The target was a tail assembly chaperone, a type of protein that helps bacteriophages build their tails. Its binding site was mostly helical, with adjoining loops, and combined a hydrophobic patch with an acidic helix leading to the C-terminus.

Target sequence: MTTTPRKRVPATAPKPQDHKAKKSAEARQAEADGFVTIEQCGVTLQIPVGGKVPLKAYMAFKNGDEIAGTELLLGPEQWASFLEKDPTVDDFAAIGEKLEELVGN

Starting binder, an antibody Fv: VH: QITLKESGPTLVKPTQTLTLTCTFSGFSLSLSPSLASWIRQPPGKALEWLASIRRRRGNDNNPSLKSRLTVTKDTSKNQVVLTMTNMDPVDTATYYCARLRFIIGDGLFTDVWGQGTLVTVSS VL: DIQMTQSPSSLSTSVGDRVTITCRASQGISNYLAWYQQKPGKAPKLLIYAASSLQSGVASRFSGSGSGTDFTFTISSLQPEDVATYFCQQYNNRLFTFGQGTKLEIK

The predicted pose of the binder on its target:
Amino acid sequence: MTTTPRKRVPATAPKPQDHKAKKSAEARQAEADGFVTIEQCGVTLQIPVGGKVPLKAYMAFKNGDEIAGTELLLGPEQWASFLEKDPTVDDFAAIGEKLEELVGN
Amino acid sequence: QITLKESGPTLVKPTQTLTLTCTFSGFSLSLSPSLASWIRQPPGKALEWLASIRRRRGNDNNPSLKSRLTVTKDTSKNQVVLTMTNMDPVDTATYYCARLRFIIGDGLFTDVWGQGTLVTVSS
Amino acid sequence: DIQMTQSPSSLSTSVGDRVTITCRASQGISNYLAWYQQKPGKAPKLLIYAASSLQSGVASRFSGSGSGTDFTFTISSLQPEDVATYFCQQYNNRLFTFGQGTKLEIK
């Protein structure tokens, strides 16, 4: 495999680089790369962020549809891989929480 | 229709501990990565953020009040609870809970607020 | 912490007029700014988030613009039901801070 999933753990002690004190070094790197990596239920999920977020996913989130937004954000292949693990509601919610921790304000 | 309702005492004495409960209806906290914020508004004054709670992460508390504030959750009851210690007459305010919402690209903000409950602190 | 300064503190204008309210942050906040409407005795209602995104169910006459430190909230054509106090709020970090408010009245 020529690409290792970018599931590397965010820095345990994130440092702000300028006035954005709440952004970790990991979050700034994720924005620069256009993706972040989350592990959930033993599945490595590569998630577009910033300008790479699909418009339909963004619109679904704005309408309050967390499930549809997440499906569109992951894409059909990653979504199918996640669902194959028979995830619980808690497992699903953890995706959003991990994403918010990595790229949230 | 999503609604939030604050419940708890409306009158407390100085030095007592205030406990307020926020109950969600029409929305399940079980699916949400982010849960709620508590905000207060003294009569005729600006809004002041108190604390926020998320599903797996600990609280974010207003630094000027942080040792006085505890926020806990019970997602099975669809509830978030604020505890504020050592109440003083200057803490008299309307206390609101509000749903926290994360939208990738737009950040973490509050979108639906409860009607609020006035808490008066006096002897 | 990040201070939010609103202008003007009060405004009186006519039905049908365009209303403009500004908010300045003491430091850069990107687009992490919300606008709320609050009527007497009521909770704030979210109108705009992310500086310019209209909350679901909010009338299209409300809009927002700006980024960094300078933000503008606009009502394109004032309606009688828009009499309220309007607040900006930054959420660039988790230490949310609010503007002091702008009281909007109809002449």
């Amino acid at each position: 495999m020529t690409t290792t999933p970018r599931k590397r753990v965010p820095a345990t002690a994130p440092k702000p680089q300028d006035h954005k004190a709440k952004k970790s070094a990991e979050a700034r790197q994720a924005e620069a790369d256009g993706f972040v990596t989350i592990e959930q239920c033993g599945v490595t999920l590569q998630i577009p962020v910033g300008g790479k977020v699909p418009l339909k996913a963004y619109m679904a989130f704005k309408n309050g549809d967390e499930i549809a937004g997440t499906e569109l954000l992951l894409g059909p292949e990653q979504w199918a891989s996640f669902l194959e693990k028979d995830p619980t509601v808690d497992d699903f919610a953890a995706i959003g929480e991990k994403l918010e921790e990595l790229v949230g304000n | 229709q999503i609604t939030l309702k604050e419940s708890g005492p409306t009158l407390v004495k100085p030095t007592q501990t205030l406990t307020l409960t926020c109950t969600f209806s029409g929305f399940s906290l079980s699916l949400s990565p982010s849960l709620a914020s508590w905000i207060r508004q003294p009569p005729g004054k600006a809004l002041e953020w108190l604390a926020s709670i998320r599903r797996r992460r600990g609280n974010d508390n207003n630094p000027s009040l942080k040792s006085r504030l505890t926020v806990t959750k019970d997602t099975s009851k669809n509830q978030v609870v604020l505890t504020m210690t050592n109440m003083d007459p200057v803490d008299t305010a309307t206390y609101y809970c509000a749903r926290l919402r994360f939208i990738i690209g737009d950040g973490l903000f509050t979108d639906v607020w409860g009607q609020g409950t006035l808490v008066t602190v006096s002897s | 912490d990040i201070q939010m300064t609103q202008s003007p503190s009060s405004l009186s204008t006519s039905v049908g007029d365009r209303v403009t309210i500004t908010c300045r942050a003491s430091q850069g906040i990107s687009n992490y700014l919300a606008w709320y409407q609050q009527k007497p005795g009521k909770a704030p209602k979210l109108l705009i988030y992310a500086a310019s995104s209209l909350q679901s169910g909010v009338a299209s006459r409300f809009s927002g613009s700006g980024s960094g430190t300078d933000f503008t909230f606009t009502i394109s054509s004032l309606q009688p039901e828009d009499v309220a106090t309007y607040f900006c709020q930054q959420y660039n970090n988790r230490l949310f801070t609010f503007g002091q408010g702008t009281k909007l009245e109809i002449k």

All structures and binding outcomes described here were computed predictions, unsupported by experimental affinity data. Residues were numbered sequentially along each chain, not by an antibody scheme. Each mutant was built on, and compared with, the best design so far, termed the baseline.

In the starting model, heavy-chain CDR-H3 lay against the hydrophobic patch around target Y58, F61 and L99. CDR-H1 and the arginine-rich CDR-H2 ran along the acidic helix bearing target D90, E97 and E100, while the light chain met target K62, E100 and N105.

The first mutant combined light-chain S30G in CDR-L1 with light-chain N92S in CDR-L3. S30 had no persistent target contact, and N92 only grazed target N105. Judged against the baseline, the pair conferred essentially no change in predicted binding and was not kept. G30 remained out of contact and S92 still grazed target N105, suggesting that shortening these peripheral side chains removed little of value.

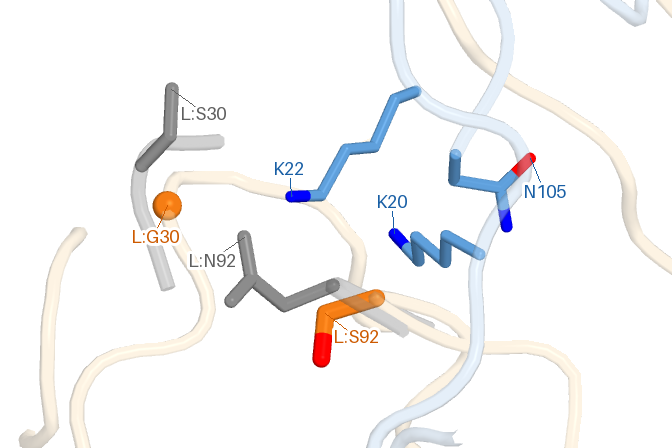
Light-chain N92S and S30G with target K20, K22 and N105; in close-ups, old side chains are gray, new ones orange and target residues blue. Dashes in these pictures mark polar contacts in a single prediction; only those that persist from model to model count as bonds in the text.

Heavy-chain L31Q in CDR-H1 was paired with light-chain N93F in CDR-L3. L31 had rested against target V89 and F92, and N93 had brushed target N105. In predicted standing, this set of replacements roughly matched the baseline, which was retained. Q31 kept only a marginal contact with target V89, and F93 had no lasting partner. The binder also shifted, bringing heavy-chain P63 against target H19 and light-chain S53 into a hydrogen bond with target K62. These gains may have offset the lost hydrophobic packing.

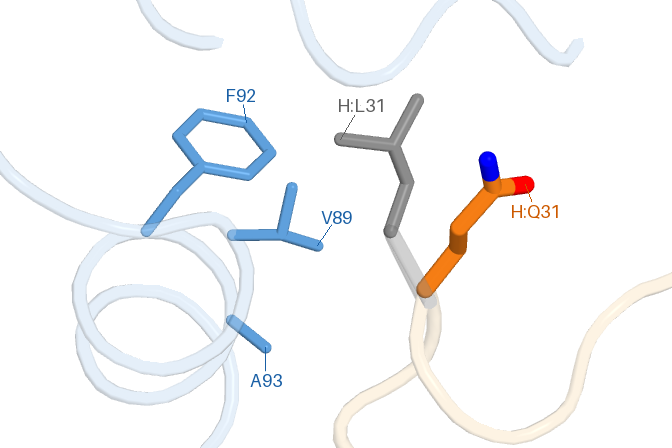
Heavy-chain L31Q with target V89, F92 and A93.

Heavy-chain S30G removed a CDR-H1 side chain that had skimmed target V89 and A93. The replacement appeared inconsequential for predicted binding and was set aside. G30 skimmed only target V89, and the serine had probably contributed little.

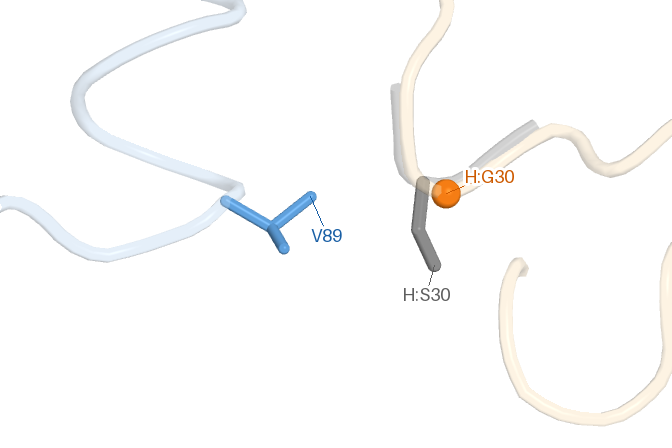
Heavy-chain S30G with target V89.

Light-chain S30Q lengthened a CDR-L1 residue that had no regular contact with the target. This mutant's modelled binding paralleled that of the baseline, and it was not adopted. Glutamine found no stable partner either, consistent with a position outside the working interface.

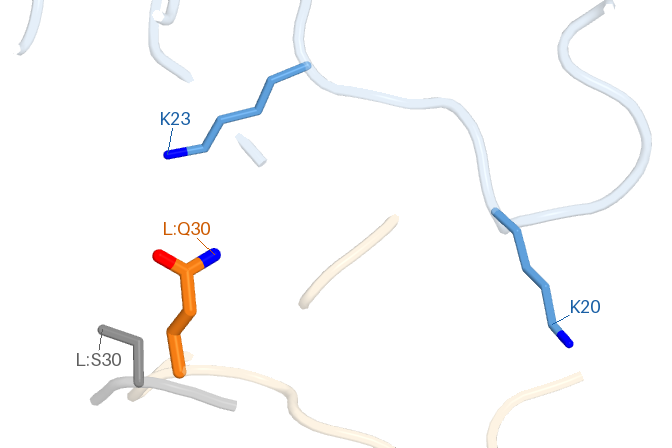
Light-chain S30Q with target K20 and K23.

Heavy-chain D106E altered a CDR-H3 aspartate that both lay against target Y58 and hydrogen-bonded to it. With this replacement, the binder was predicted to hold the target less firmly, so aspartate stayed. E106 preserved both interactions, and the contacts therefore did not explain the loss. The extra methylene may have made the same hydrogen bond harder to accommodate.

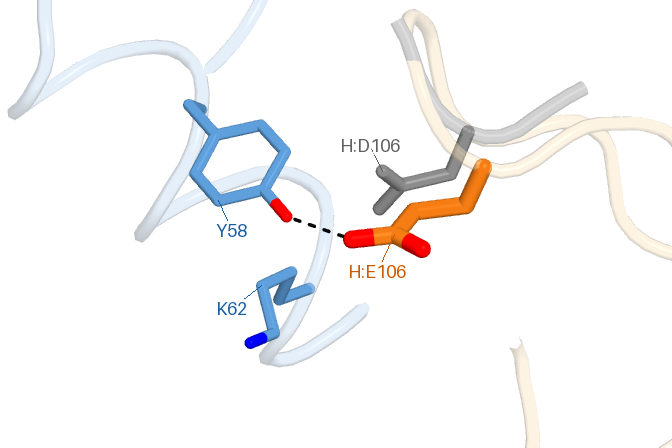
Heavy-chain D106E with target Y58 and K62.

Light-chain N93E placed a negative charge in CDR-L3, where asparagine had made glancing contact with target N105. Relative to the baseline, it conferred no appreciable change in computed binding and was dropped. E93 touched target N105 just as lightly and formed no salt bridge, which probably left its charge with little to contribute.

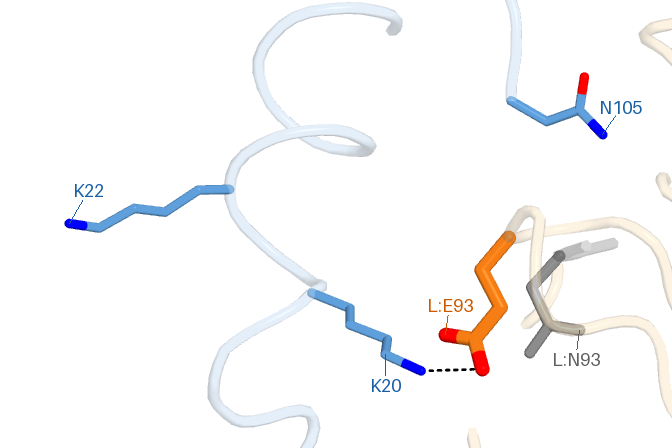
Light-chain N93E with target K20, K22 and N105.

Light-chain N93D put a shorter acid in place of the same asparagine at the fringe of target N105. Its predicted standing was about level with the baseline, which again remained in place. D93 made the same faint contact, suggesting that neither charge nor length mattered much here.

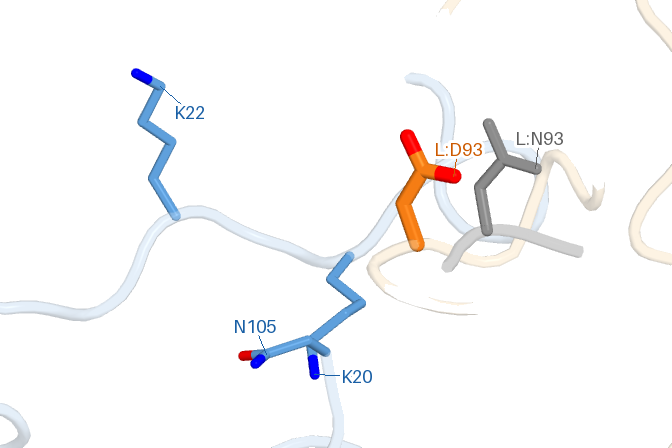
Light-chain N93D with target K20, K22 and N105.

Heavy-chain I104M was combined with light-chain N92D. I104, in CDR-H3, had nestled among target V49, V53, F61, L99 and V103, whereas N92 had only grazed target N105. The combination appeared neutral for predicted binding and was not carried forward. M104 exchanged target F61 for L73 while keeping its other partners, and D92 formed a salt bridge with target K20. The hydrophobic patch seemed to accept another nonpolar side chain, although opposing effects of the two replacements could not be excluded.

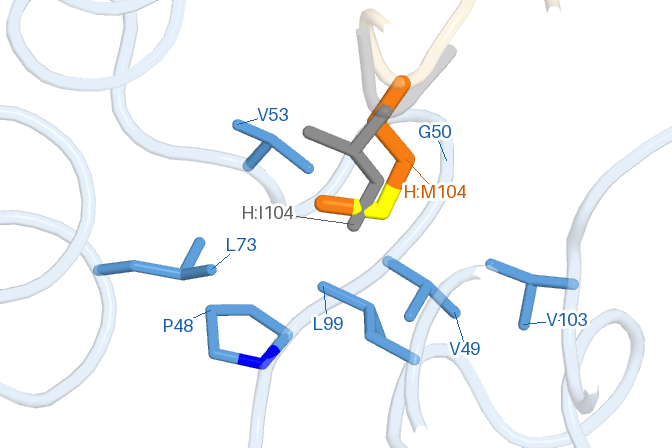
Heavy-chain I104M with target V49, V53, L73, L99 and V103.

Heavy-chain S30I and P33A were introduced together in CDR-H1. S30 had skimmed target V89 and A93, and P33 had sat against target G96 and E97. In predicted binding, this mutant outperformed the baseline and took its place. I30 packed against target V89, A33 retained the proline's partners, and neighbouring heavy-chain S34 gained a hydrogen bond to target E100. Isoleucine plausibly offered the valine a better nonpolar surface, and removing the proline ring may have let the loop adjust, but neither replacement could be credited alone.

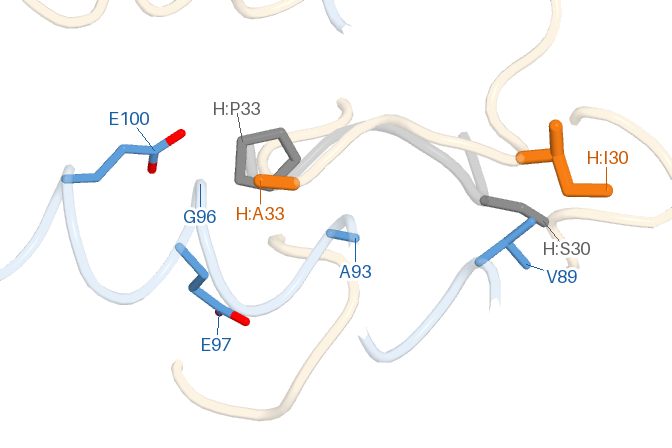
Heavy-chain P33A and S30I with target V89, A93, G96, E97 and E100.

On this background, heavy-chain L31I changed a leucine that now contacted target I67, V89 and F92. With L31I, the binder was expected to hold the target more firmly, and the replacement joined the baseline. I31 kept the same partners. Elsewhere, heavy-chain R56 gained packing and a hydrogen bond to the backbone at target D90, and heavy-chain F102 reached target V103. Contacts were lost between heavy-chain I30 and target V89, heavy-chain R101 and the target F61 backbone, and light-chain Y32 and target N105. Branching closer to the backbone may have reseated the loop, but this mixed exchange offered no clear explanation.

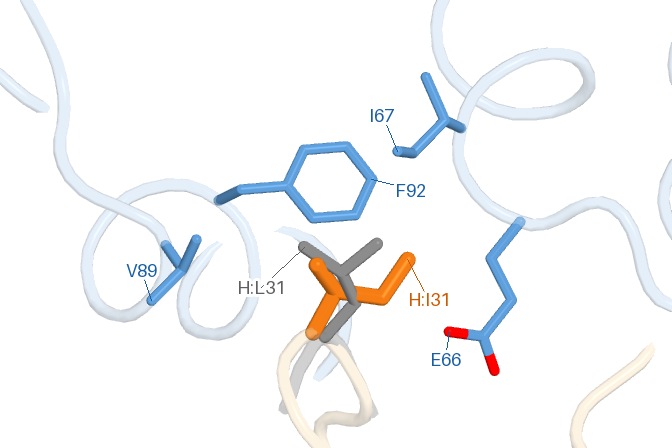
Heavy-chain L31I with target E66, I67, V89 and F92.

Heavy-chain G105L added a side chain at a CDR-H3 position with no sustained target contact. Judged against the baseline, it conferred improved predicted binding and was carried forward. L105 lay against target G50, V53 and Y58, while heavy-chain I104 gained contact with target Y58 and heavy-chain I30 returned to target V89. Leucine probably covered nonpolar surface that glycine had left open, extending the hydrophobic run of the loop.

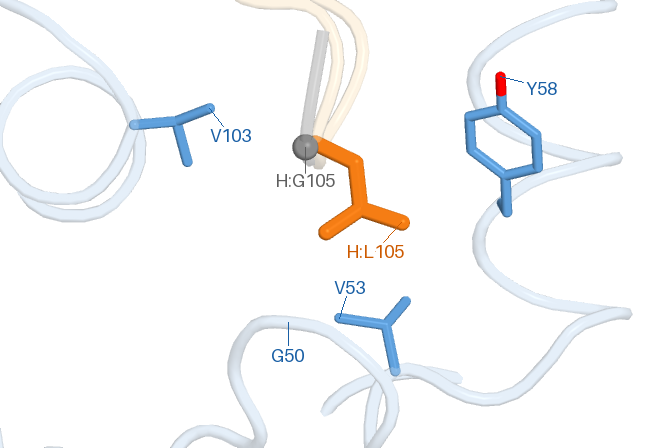
Heavy-chain G105L with target G50, V53, Y58 and V103.

Light-chain Y91S removed an aromatic ring from CDR-L3. The backbone of Y91 had hydrogen-bonded to target N105 at the start, but the residue no longer had a consistent target contact. In computed standing, the mutant fell below the baseline and was discarded. S91 brushed target V103, heavy-chain A33 and R55 met target A93, and heavy-chain R54 formed a salt bridge with target E100. However, heavy-chain I30, I31 and R101 lost their respective contacts with target V89, F92 and the K62 backbone. These scattered changes suggested that the tyrosine helped position the heavy-chain loops.

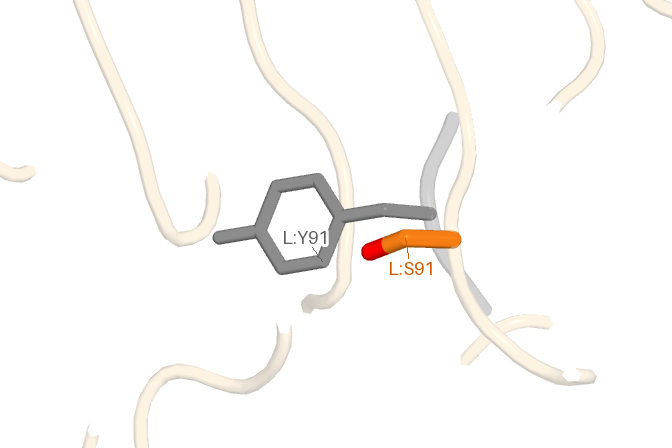
Light-chain Y91S, with no target residue near enough to be drawn.

Light-chain F96T replaced another CDR-L3 aromatic residue lacking a persistent target contact. It appeared to have little consequence for modelled binding and was not retained. T96 likewise stayed out of contact, while heavy-chain R55 gained packing against target A93 and light-chain R94 lost its salt bridge with target E100. These changes may have been minor or may have cancelled out.

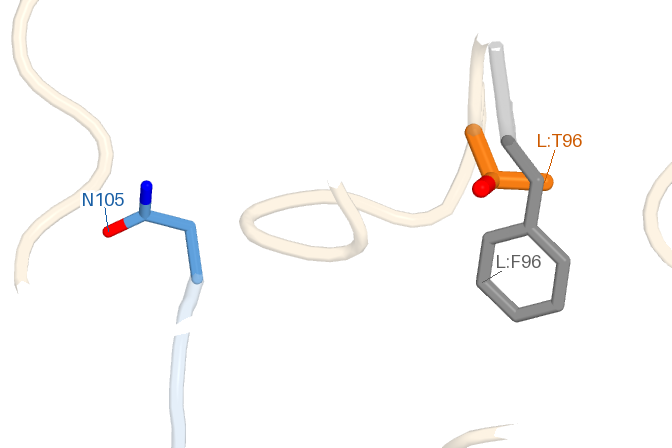
Light-chain F96T with target N105.

Heavy-chain F102V shortened a CDR-H3 residue seated against target F61, L99, E100 and V103. This mutant's predicted binding fell short of the baseline, so phenylalanine was kept. V102 reached only target E100. Although hydrophobic, valine was apparently too small to span the nonpolar surface covered by the ring.

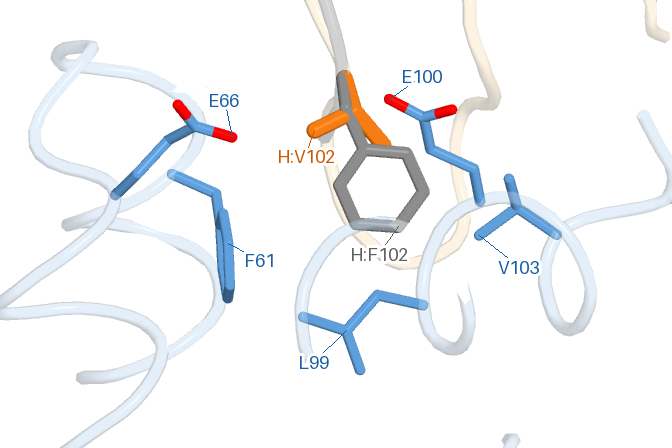
Heavy-chain F102V with target F61, L99, E100 and V103.

Heavy-chain D106F put an aromatic ring in place of the aspartate that packed against and hydrogen-bonded to target Y58. With D106F, the binder held the target far less firmly in the prediction, and the baseline stood. F106 still lay against target Y58 but could not form the hydrogen bond. Light-chain Y49 also lost its hydrogen bond to target K62, although the backbone of heavy-chain L108 gained one to target N105. Taken with D106E, this suggested that the position needed both a hydrogen-bonding group and the short reach of aspartate.

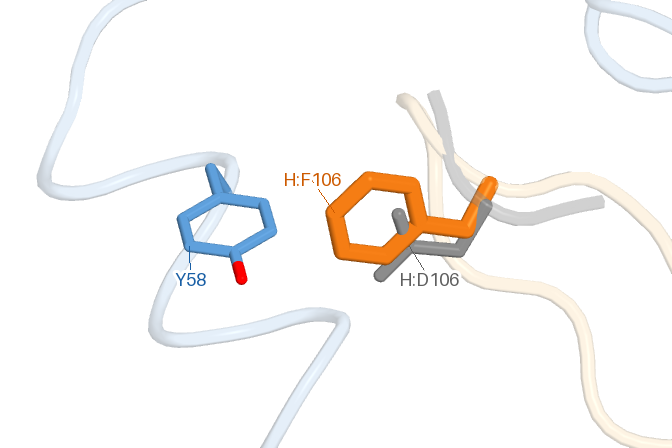
Heavy-chain D106F with target Y58, the previous binder superimposed on the new pose.

Heavy-chain L105H exchanged the leucine lying against target G50, V53 and Y58. Compared with the baseline, it conferred diminished predicted binding and was rejected. H105 kept target G50 and Y58 but lost V53, the binder shifted on the target, and heavy-chain I30 parted from target V89. The flat, polar imidazole probably suited this nonpolar surface less well; like glycine, it left target V53 without a partner at this position.

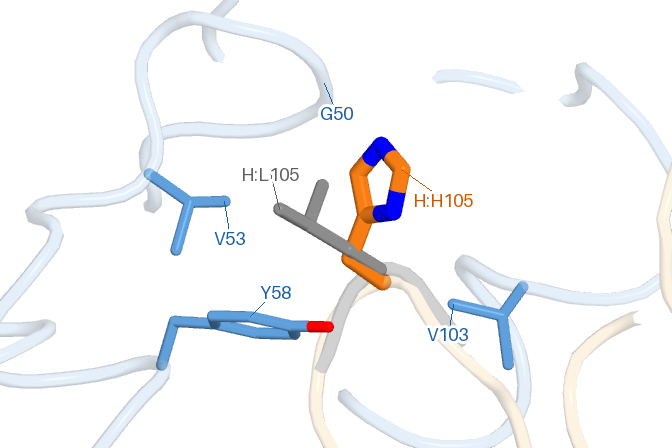
Heavy-chain L105H with target G50, V53, Y58 and V103.

Heavy-chain R57Q removed a positive charge from CDR-H2. R57 had packed against target E97, made a backbone hydrogen bond to it, and formed a salt bridge with target E101. The replacement appeared to matter little for predicted binding, and arginine was retained. Q57 merely grazed target E97, so the contacts did not account for the tolerance. Salt bridges exposed to water often yield little net energy, which may have applied here.

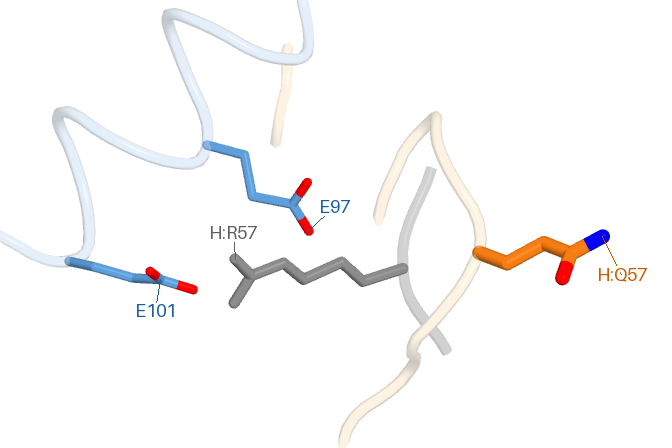
Heavy-chain R57Q with target E97 and E101.

Heavy-chain S34N enlarged the CDR-H1 serine that hydrogen-bonded to target E100. In computed binding, the mutant underperformed the baseline and was not kept. N34 lost the bond and made only slight contact with target E100. Heavy-chain R54 and D106 gained salt bridges with target E100 and K62, respectively, and heavy-chain F102 traded target F61 for G104. Packing was also lost between heavy-chain I104 and target Y58, and between light-chain Y32 and target V103. The larger amide probably fitted poorly where the hydroxyl had sat and disturbed the adjacent hydrophobic contacts.

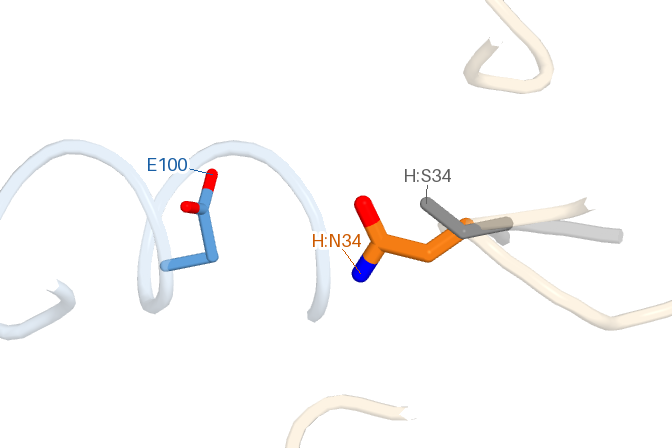
Heavy-chain S34N with target E100.

The best design overall carried heavy-chain S30I, L31I, P33A and G105L, with the light chain unchanged. Its predicted binding was far better than that of the starting design, and its interface was modelled with confidence.

Final sequence: VH: QITLKESGPTLVKPTQTLTLTCTFSGFSLIISASLASWIRQPPGKALEWLASIRRRRGNDNNPSLKSRLTVTKDTSKNQVVLTMTNMDPVDTATYYCARLRFIILDGLFTDVWGQGTLVTVSS VL: DIQMTQSPSSLSTSVGDRVTITCRASQGISNYLAWYQQKPGKAPKLLIYAASSLQSGVASRFSGSGSGTDFTFTISSLQPEDVATYFCQQYNNRLFTFGQGTKLEIK

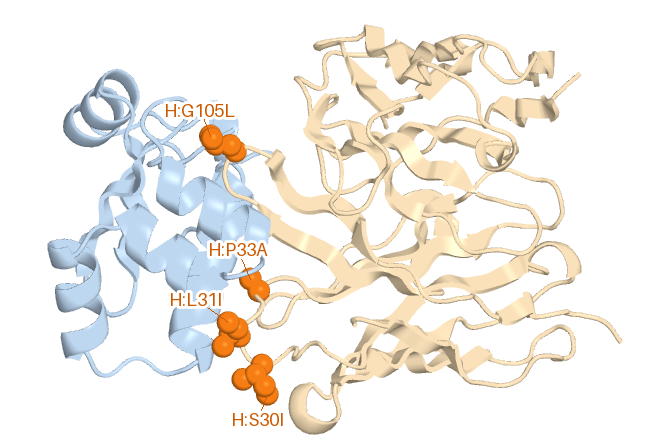
The whole final complex, with the target pale blue, the binder pale orange and side chains that differ from the start shown as orange spheres.

Overall, the predictions favored a hydrophobic CDR-H3 spread over target V53, Y58, F61, L73, L99 and V103. This meant a large ring at heavy-chain position 102, nonpolar side chains at 103 and 104, and leucine rather than glycine or histidine at 105, although position 103 was never varied. Beside them, a short acid at heavy-chain 106 supplied the hydrogen bond to target Y58. In CDR-H1, the preferred arrangement placed isoleucines at heavy-chain 30 and 31 against target V89, I67 and F92, alanine at 33 against target G96 and E97, and a small hydroxyl at 34 toward target E100. The CDR-H2 arginines complemented the acidic helix, though heavy-chain R57 was individually dispensable.

The predictions disfavored shrinking heavy-chain F102, making heavy-chain L105 polar, enlarging heavy-chain S34, and lengthening heavy-chain D106 or, especially, replacing it with phenylalanine. Light-chain Y91 was best left in place despite its lack of direct contact, whereas mutants involving light-chain positions 30, 92, 93 and 96 offered no predicted gain.